# Substitutions in a minibinder against mannose-1-phosphate guanylyltransferase

A strand glutamine, where the binder's helices converge, marks this site on mannose-1-phosphate guanylyltransferase from an unclassified Sarcina. All structures and binding outcomes here are computed predictions, not measurements.

Target sequence: MNNKRDRQKQLKYIELKTGWNDNGPAWIGFVRESHSGRMVYFNNHAFIRHSGEYSNYIDVESQEEYWISGVKKNGEDRHWAGGGIITIDKKAVNLYLSITGMKELPKSRYRIESIKDVFPVERINGVLNGKNIASKKENI

Starting 76-residue minibinder: MSALARRIRHLLILLRIVADSDKGPSARRLIREARRVAREASGEGGDRGREIVREVYRRLLRRIIEDDEEEEEDDD

Structure prediction before any mutation:
């Protein structure tokens, strides 16, 4: 992951859709995508894309609905009502500041955390295929 | 919404994805099975309903993942 363009393409806004308000937890961080982009992996979660206006991804394990999109250049990824804090991965801060033109992240809107790069491609594919022995068959 | 109802809703979302993208006979069989399973699970409820849905959900999801983003669907 040394190509700056690849890093920009991997930077996403991720929001858990909890109900009517856009008030669920939200993150900015680096994801991995399947070849087709149908699957997205982030922070030990796997999401599948679907067509929807309220949510566009589903966590394949929890079946919770998410909104995942590229980050906006104006920094307004989170809309009204959901005035909660966005958790941004420390590794992504400089790129995000560059994209938005901000000099610093307002603490009223962002919390910086180190998000582990856990992209469970093999775990999820193994469970879905059901080919491996007992230890992988429990959680989908 | 109950956990079972959420699983059934998402099964039907995956079913629609497969139906829109794959017109082959194996996909049509999976879609018919998924519809039957959704009805059966709704009647069963509880742990039994969840178990019934889980396998078909995995099969739909696996099929979608194996499809290519660039796909033109296979010829009929």
């Amino acid at each position: 992951m040394n190509n700056k363009r690849d890093r920009q393409k991997q930077l996403k806004y991720i929001e858990l859709k909890t109900g009517w308000n856009d008030n669920g937890p939200a993150w900015i961080g680096f994801v991995r995508e399947s070849h087709s982009g149908r699957m997205v992996y982030f922070n030990n979660h796997a999401f599948i894309r679907h067509s929807g206006e309220y949510s566009n991804y589903i966590d394949v394990e929890s079946q919770e609905e998410y909104w995942i999109s590229g980050v906006k250049k104006n920094g307004e990824d989170r809309h009204w009502a959901g005035g909660g804090i966005i958790t941004i991965d420390k590794k992504a801060v400089n790129l995000y500041l560059s994209i938005t033109g901000m000099k610093e992240l307002p603490k009223s809107r962002y919390r910086i955390e180190s998000i582990k790069d856990v992209f469970p491609v093999e775990r999820i594919n193994g469970v879905l295929n059901g080919k491996n022995i007992a230890s992988k068959k429990e959680n989908i | 919404m109950s956990a079972l109802a959420r699983r059934i809703r998402h099964l039907l979302i995956l079913l629609r994805i497969v139906a829109d993208s794959d017109k082959g006979p194996s996909a049509r069989r999976l879609i018919r099975e998924a519809r039957r399973v959704a009805r059966e699970a709704s009647g069963e409820g509880g742990d039994r309903g969840r178990e019934i849905v889980r396998e078909v959900y995995r099969r739909l999801l696996r099929r979608i993942i194996e499809d290519d983003e660039e796909e033109e669907e296979d010829d009929d």

On binder helix 1, R6, R7 and H10 meet that glutamine, target Q63, while R9 pairs with target E65. Binder I13, L14 and I17 cover target I48, H50 and I58. On helix 3, L61 lies against target I48, V60 and L128. Each mutant carries substitutions in the binder and is compared with the baseline, the best design so far.

## 1. D67E + E69V

Grafting D67E + E69V onto the baseline leaves its predicted grip about the same. Neither position touches the target steadily before or after, which may explain the tolerance. Neither substitution is kept.

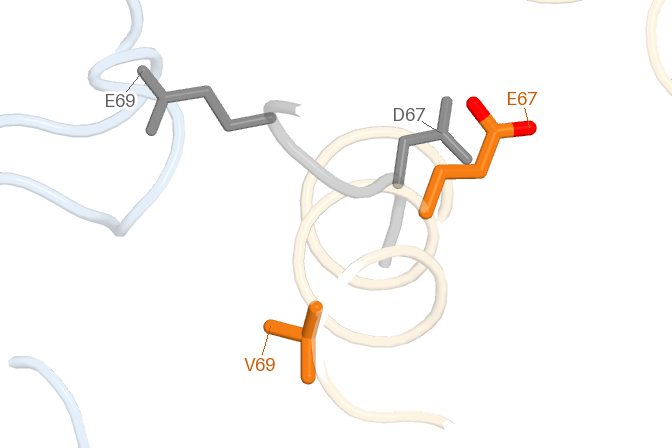
D67E + E69V, with the old binder laid onto the new pose; old side chains are gray, new ones orange and target residues blue, though none is near enough to appear here. Each close-up shows one of several predicted models, with close polar atoms joined by dashes; only those that persist from model to model count as bonds in the text.

## 2. L61A + R62E

With L61A + R62E, the modelled complex seems more loosely bound. Alanine shortens the leucine resting on target I48, V60 and L128, while glutamate replaces an arginine hydrogen-bonded to target N129. The mutant cannot be placed reliably, and either change could be responsible. The baseline stands.

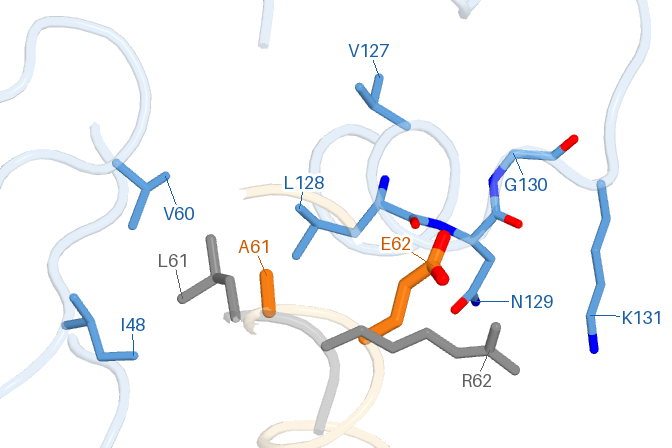
L61A + R62E laid onto the earlier pose, near target I48, V60, L128 and N129.

## 3. R58Y + D68S

Put simply, R58Y + D68S is predicted to stick much as before. Position 58 trades target I140 for V127 and L128, and binder Y57 gains a hydrogen bond to the target V60 backbone. Loop position 68 only grazes the target either way. The new contacts bring no evident benefit, and the pair is dropped.

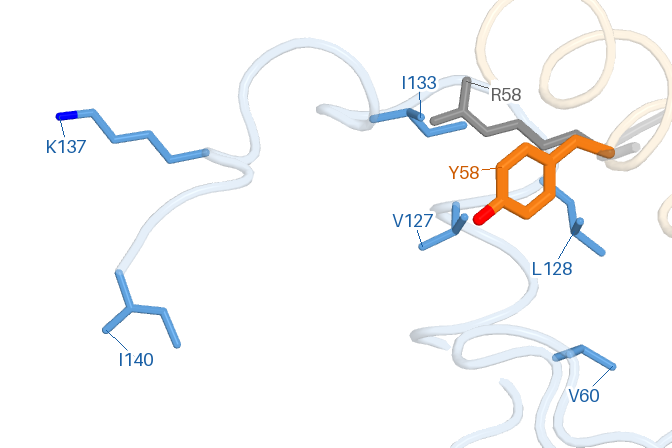
R58Y beside target V60, V127, L128 and I140.

## 4. H10D

The predicted outcome of H10D for target engagement is a loss. The histidine packs against target I58 and Q63 and hydrogen-bonds to the Q63 backbone; the mutant has no dependable pose. A short, charged side chain probably suits the nonpolar I58 surface poorly. H10 stays.

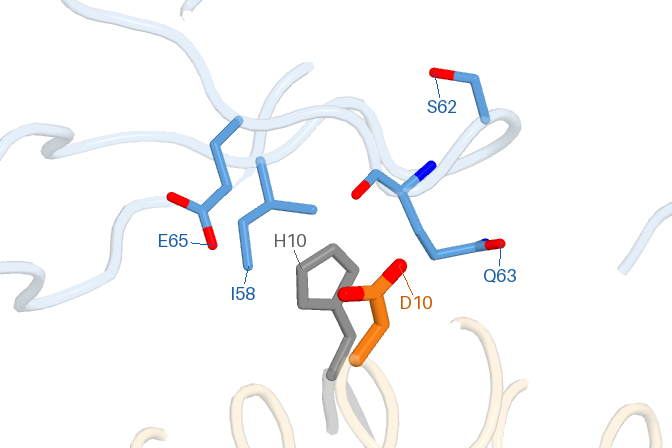
H10D with target I58, S62, Q63 and E65.

## 5. R54A + E69D

Adding R54A + E69D improves the predicted grip and sets a new baseline. A54 gives up a hydrogen bond to the target I140 backbone, while D69 merely brushes target N125. Elsewhere, binder H10 gains packing against target E65, and binder I17 against target R38. The benefit may be indirect and cannot be assigned to either substitution.

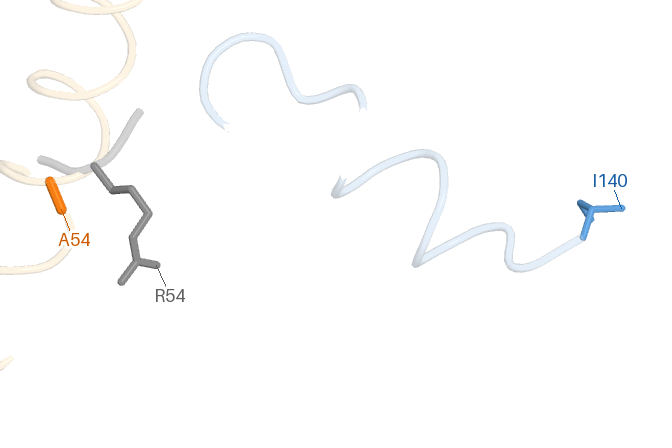
R54A near target I140.

## 6. I64V + D68T

With I64V + D68T, the modelled complex seems far more loosely bound. Valine trims a side chain lying against target R38 and I48, and threonine removes the carboxylate at a position hydrogen-bonded to target S34 and S36. Either could matter, and no reliable pose emerges. Both are discarded.

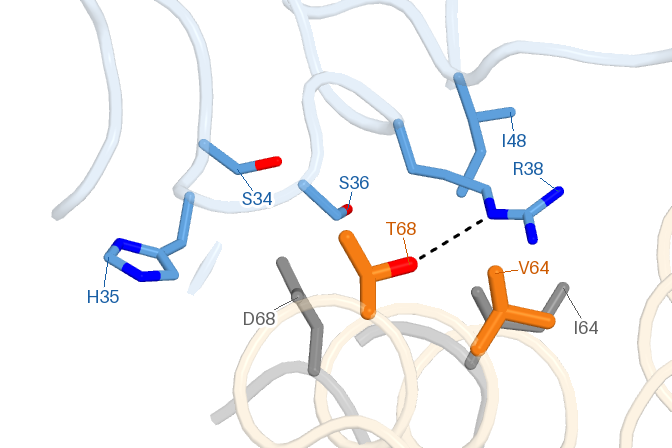
I64V + D68T with target S34, S36, R38 and I48.

## 7. E71Y

E71Y makes the binder stick much more tightly in the prediction and is carried forward. The helix 4 glutamate has no steady contact, whereas tyrosine packs against target F119 and I124 and hydrogen-bonds to N125. A ring tipped with a hydroxyl plausibly suits this hydrophobic patch and its polar edge. The pose shifts, bringing binder R58 to target G130 and binder D69 to target H35, while some contacts lapse, including binder I65 with target M39.

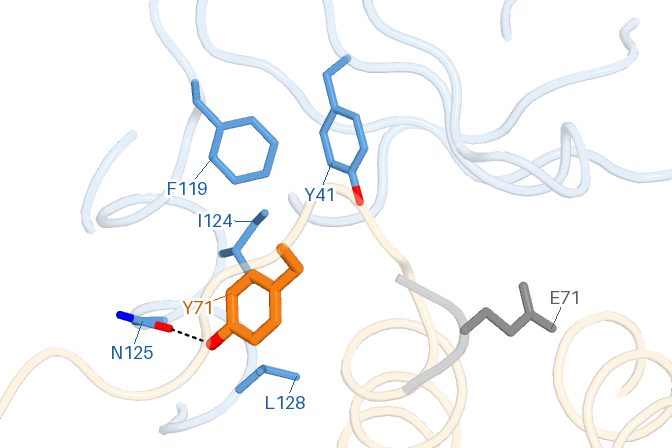
E71Y near target F119, I124 and N125, with the old binder laid onto the new pose.

## 8. I52A + E72D

The computed outcome of I52A + E72D is improved engagement, and both join the baseline. Neither position contacts the target steadily in either form. Binder I65 regains target M39, but the contacts do not otherwise explain the gain.

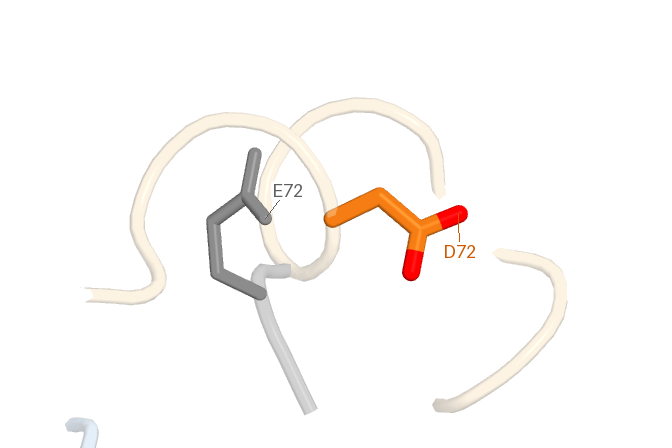
E72D, with no target residue close enough to draw.

## 9. A19Q + R62L

Grafting A19Q + R62L onto the baseline loosens its predicted grip. Position 19 stays off the interface. L62 lies against target L128 and N129 but loses arginine's hydrogen bond to the L128 backbone, and the shifted pose separates binder I65 from target I124. These losses may outweigh hydrogen bonds gained elsewhere. Neither is kept.

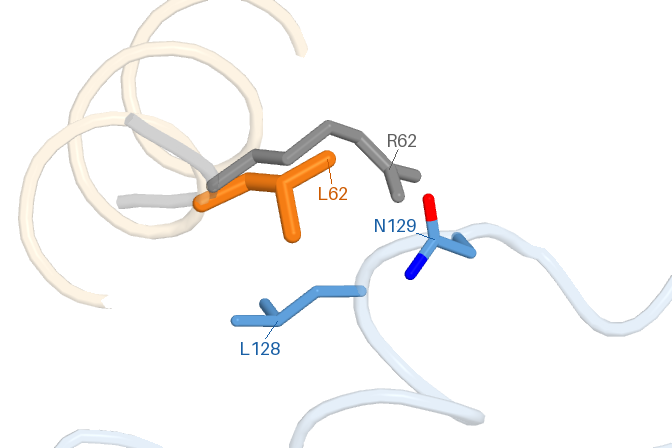
R62L beside target L128 and N129.

## 10. D68T + D75N

With D68T + D75N, the modelled complex seems much looser, so the baseline holds. By now D68 hydrogen-bonds to target S34 and Y41 and packs against M39 and Y41; threonine only skims S34, and the binder shifts. Position 75 has no steady contact either way, which points toward the lost aspartate at 68.

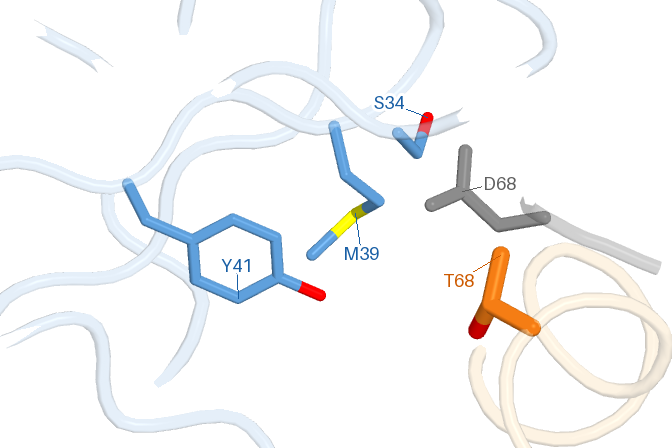
D68T with target S34, M39 and Y41.

## 11. D20Q + D75N

D20Q + D75N is expected to leave the binder sticking about as before and is not adopted. Position 20 makes no lasting contact, and N75 adds a hydrogen bond to target N125 without apparent benefit. This tolerance further implicates D68T in mutant 10.

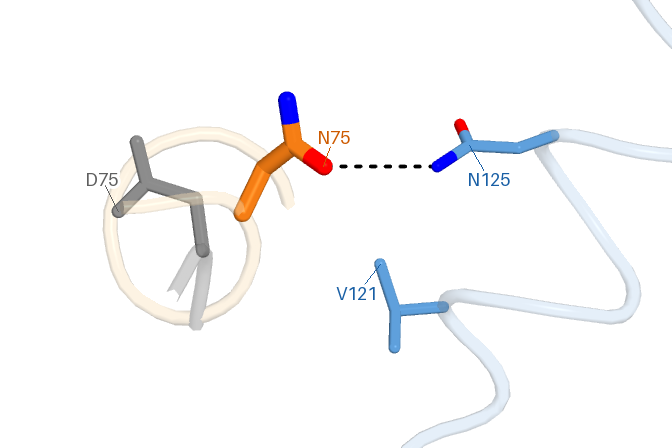
D75N near target V121 and N125.

## 12. L61A

The predicted outcome of L61A alone is a large loss of engagement. Alanine still touches target L128 but no longer reaches V60. The pose shifts, and binder I17 and I65 leave target I48 and I124, respectively. Leucine, which is retained, appears to seat the binder by bridging these nonpolar residues, V60 and L128.

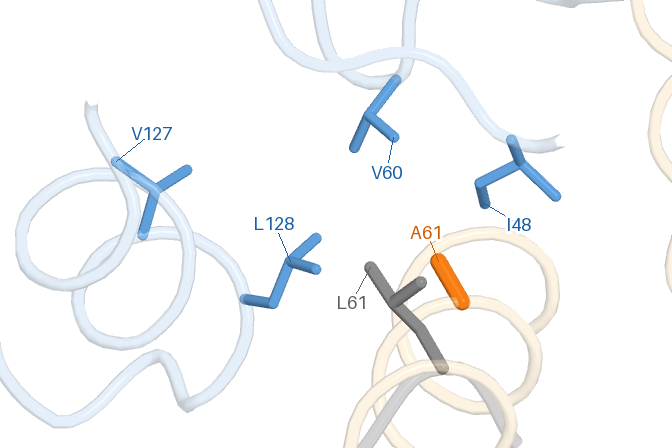
L61A among target I48, V60, V127 and L128.

## 13. E55A + D68T

Introducing E55A + D68T greatly loosens the predicted grip, and both are dropped. Position 55 has no steady target partner. In a shifted pose, T68 rests on target R38 and lacks the hydrogen bonds to S34 and Y41. Threonine's hydroxyl again seems unable to replace a carboxylate.

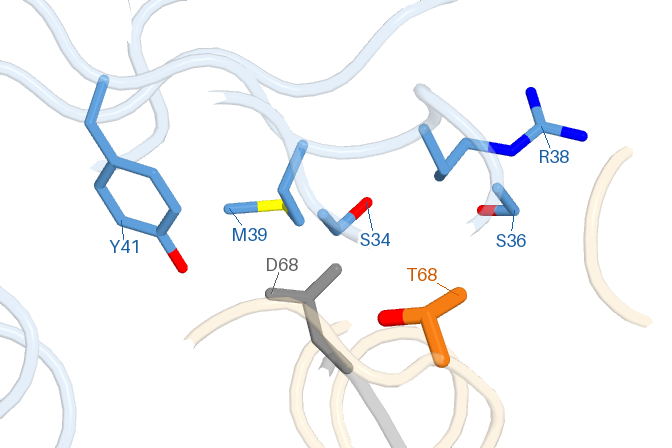
D68T with target S34, R38, M39 and Y41.

## 14. I13F + D69E

With I13F + D69E, the computed complex seems far more loosely bound. The bulkier F13 keeps target H50 but loses I58. The longer E69 leaves target S34 and H35 for N125, while binder Y71 loses its bond to that asparagine and binder D68 loses target Y41. Either enlargement could be at fault, and neither is kept.

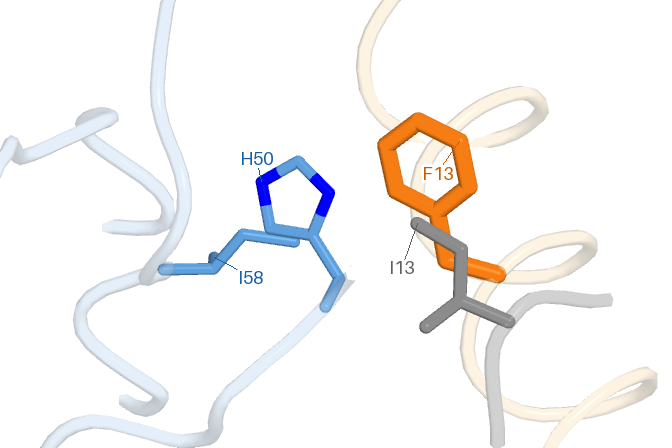
I13F beside target H50 and I58.

## 15. D74R + D75N

Put simply, D74R + D75N is predicted to stick more tightly, and it becomes the baseline. Neither aspartate has a steady contact. R74 now packs against target F119 and R32, despite the latter's like charge, and N75 meets target V121 and hydrogen-bonds to N125. Binder E70 gains target F119, and binder E73 forms a salt bridge with target R5. Mutant 11 suggests that D75N is insufficient, but D74R is not tested alone.

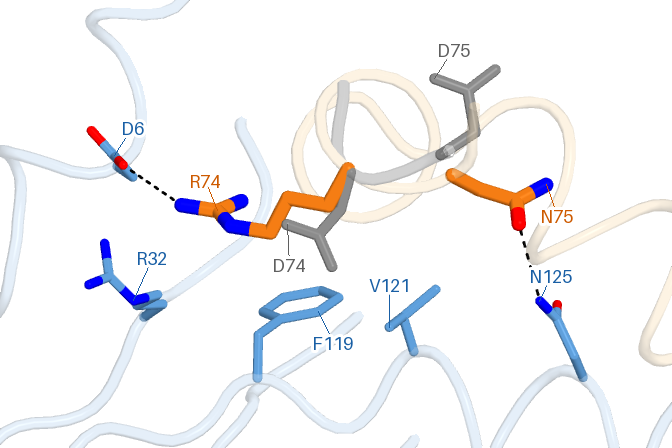
D74R + D75N with target R32, F119, V121 and N125.

## 16. R50E + N75Q

The modelled outcome of R50E + N75Q is essentially no change, so the baseline stays. Position 50 lies off the interface, Q75 only grazes target V121 and N125, and binder E73 loses its salt bridge. Those contacts therefore seem dispensable.

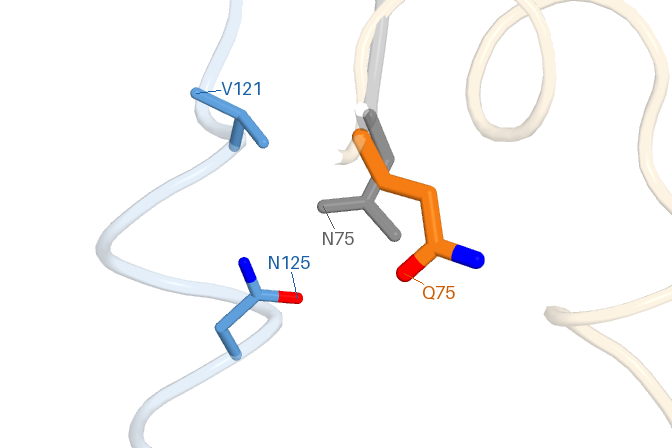
N75Q near target V121 and N125.

## 17. L61W + R74H

Grafting L61W + R74H onto the baseline sharply loosens its predicted grip. Tryptophan may overfill the space by target V60 and L128, and histidine may not reproduce arginine's packing against target R32 and F119. Without a trustworthy pose, both explanations are tentative. The pair is discarded.

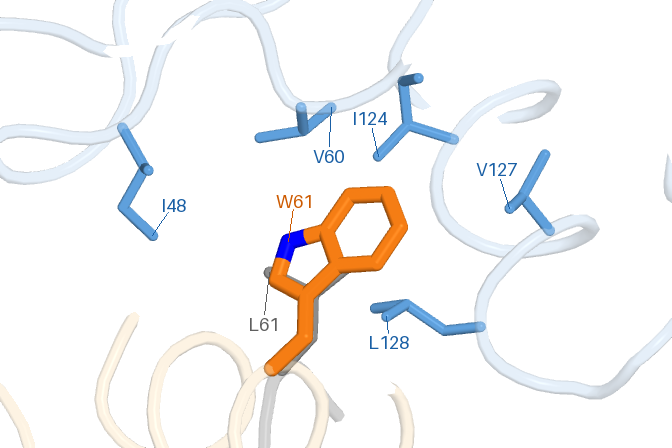
L61W among target I48, V60, I124 and L128.

## 18. H10V

With H10V, the modelled complex seems about as tightly bound, and the baseline is unchanged. Valine keeps the packing against target I58 and Q63 but forfeits hydrogen bonds to Q63 and E65. Taken with H10D, this suggests that uncharged packing matters more here than hydrogen bonding.

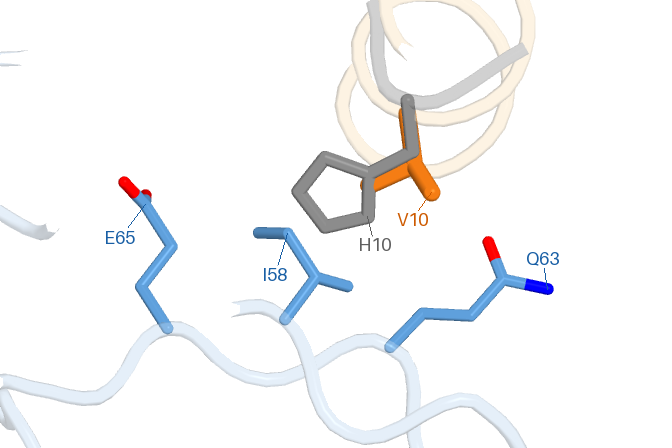
H10V with target I58, Q63 and E65.

## 19. R7Q + E73Y

R7Q + E73Y is predicted to make the binder stick less tightly and is not kept. Q7 retains little of arginine's contact with target Q63. Y73 abandons the salt bridge and packing with target R5, scarcely reaching N125, and binder N75 loses target V121. Since mutant 16 tolerates losing that bridge, the other losses probably contribute.

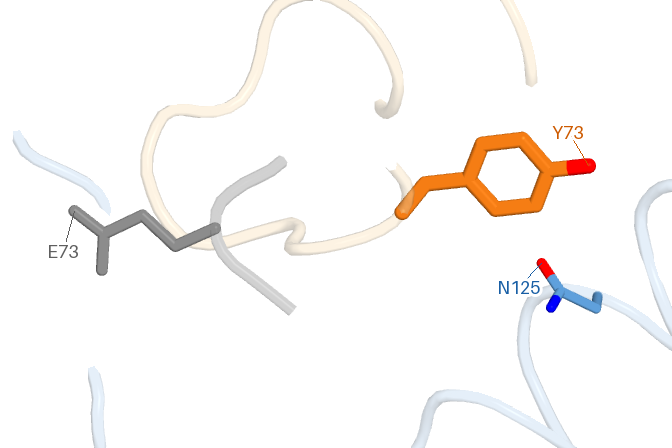
E73Y near target N125, with the old binder laid onto the new pose.

## What the target wants from a binder

The best design is mutant 15, which carries I52A + R54A + E69D + E71Y + E72D + D74R + D75N. It is predicted to bind far better than the start, with a confidently modelled interface.

Final sequence: MSALARRIRHLLILLRIVADSDKGPSARRLIREARRVAREASGEGGDRGREAVAEVYRRLLRRIIEDDDEYDERND

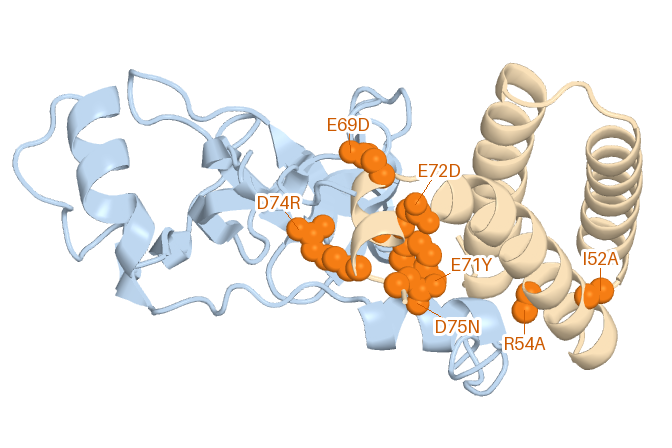
The final complex, with the target pale blue, the binder pale orange and side chains that differ from the start as orange spheres.

The predictions favor leucine at binder position 61 to span target V60 and L128, aspartate at 68 to hydrogen-bond with target S34 and Y41, and tyrosine at 71 against target I124 and N125. Binder position 10 accepts histidine or valine against target I58 and Q63. Paired substitutions give less direct support for binder I13, R62 and D69, and for R74 with N75 along target F119 and V121.

The predictions disfavor alanine at binder position 61, aspartate at 10 and, in every pairing tried, threonine in place of D68. Larger side chains at 13, 61 and 69 are also suspect. An extra contact need not improve predicted binding, particularly if the central packing and the loop's hydrogen bonds are disturbed.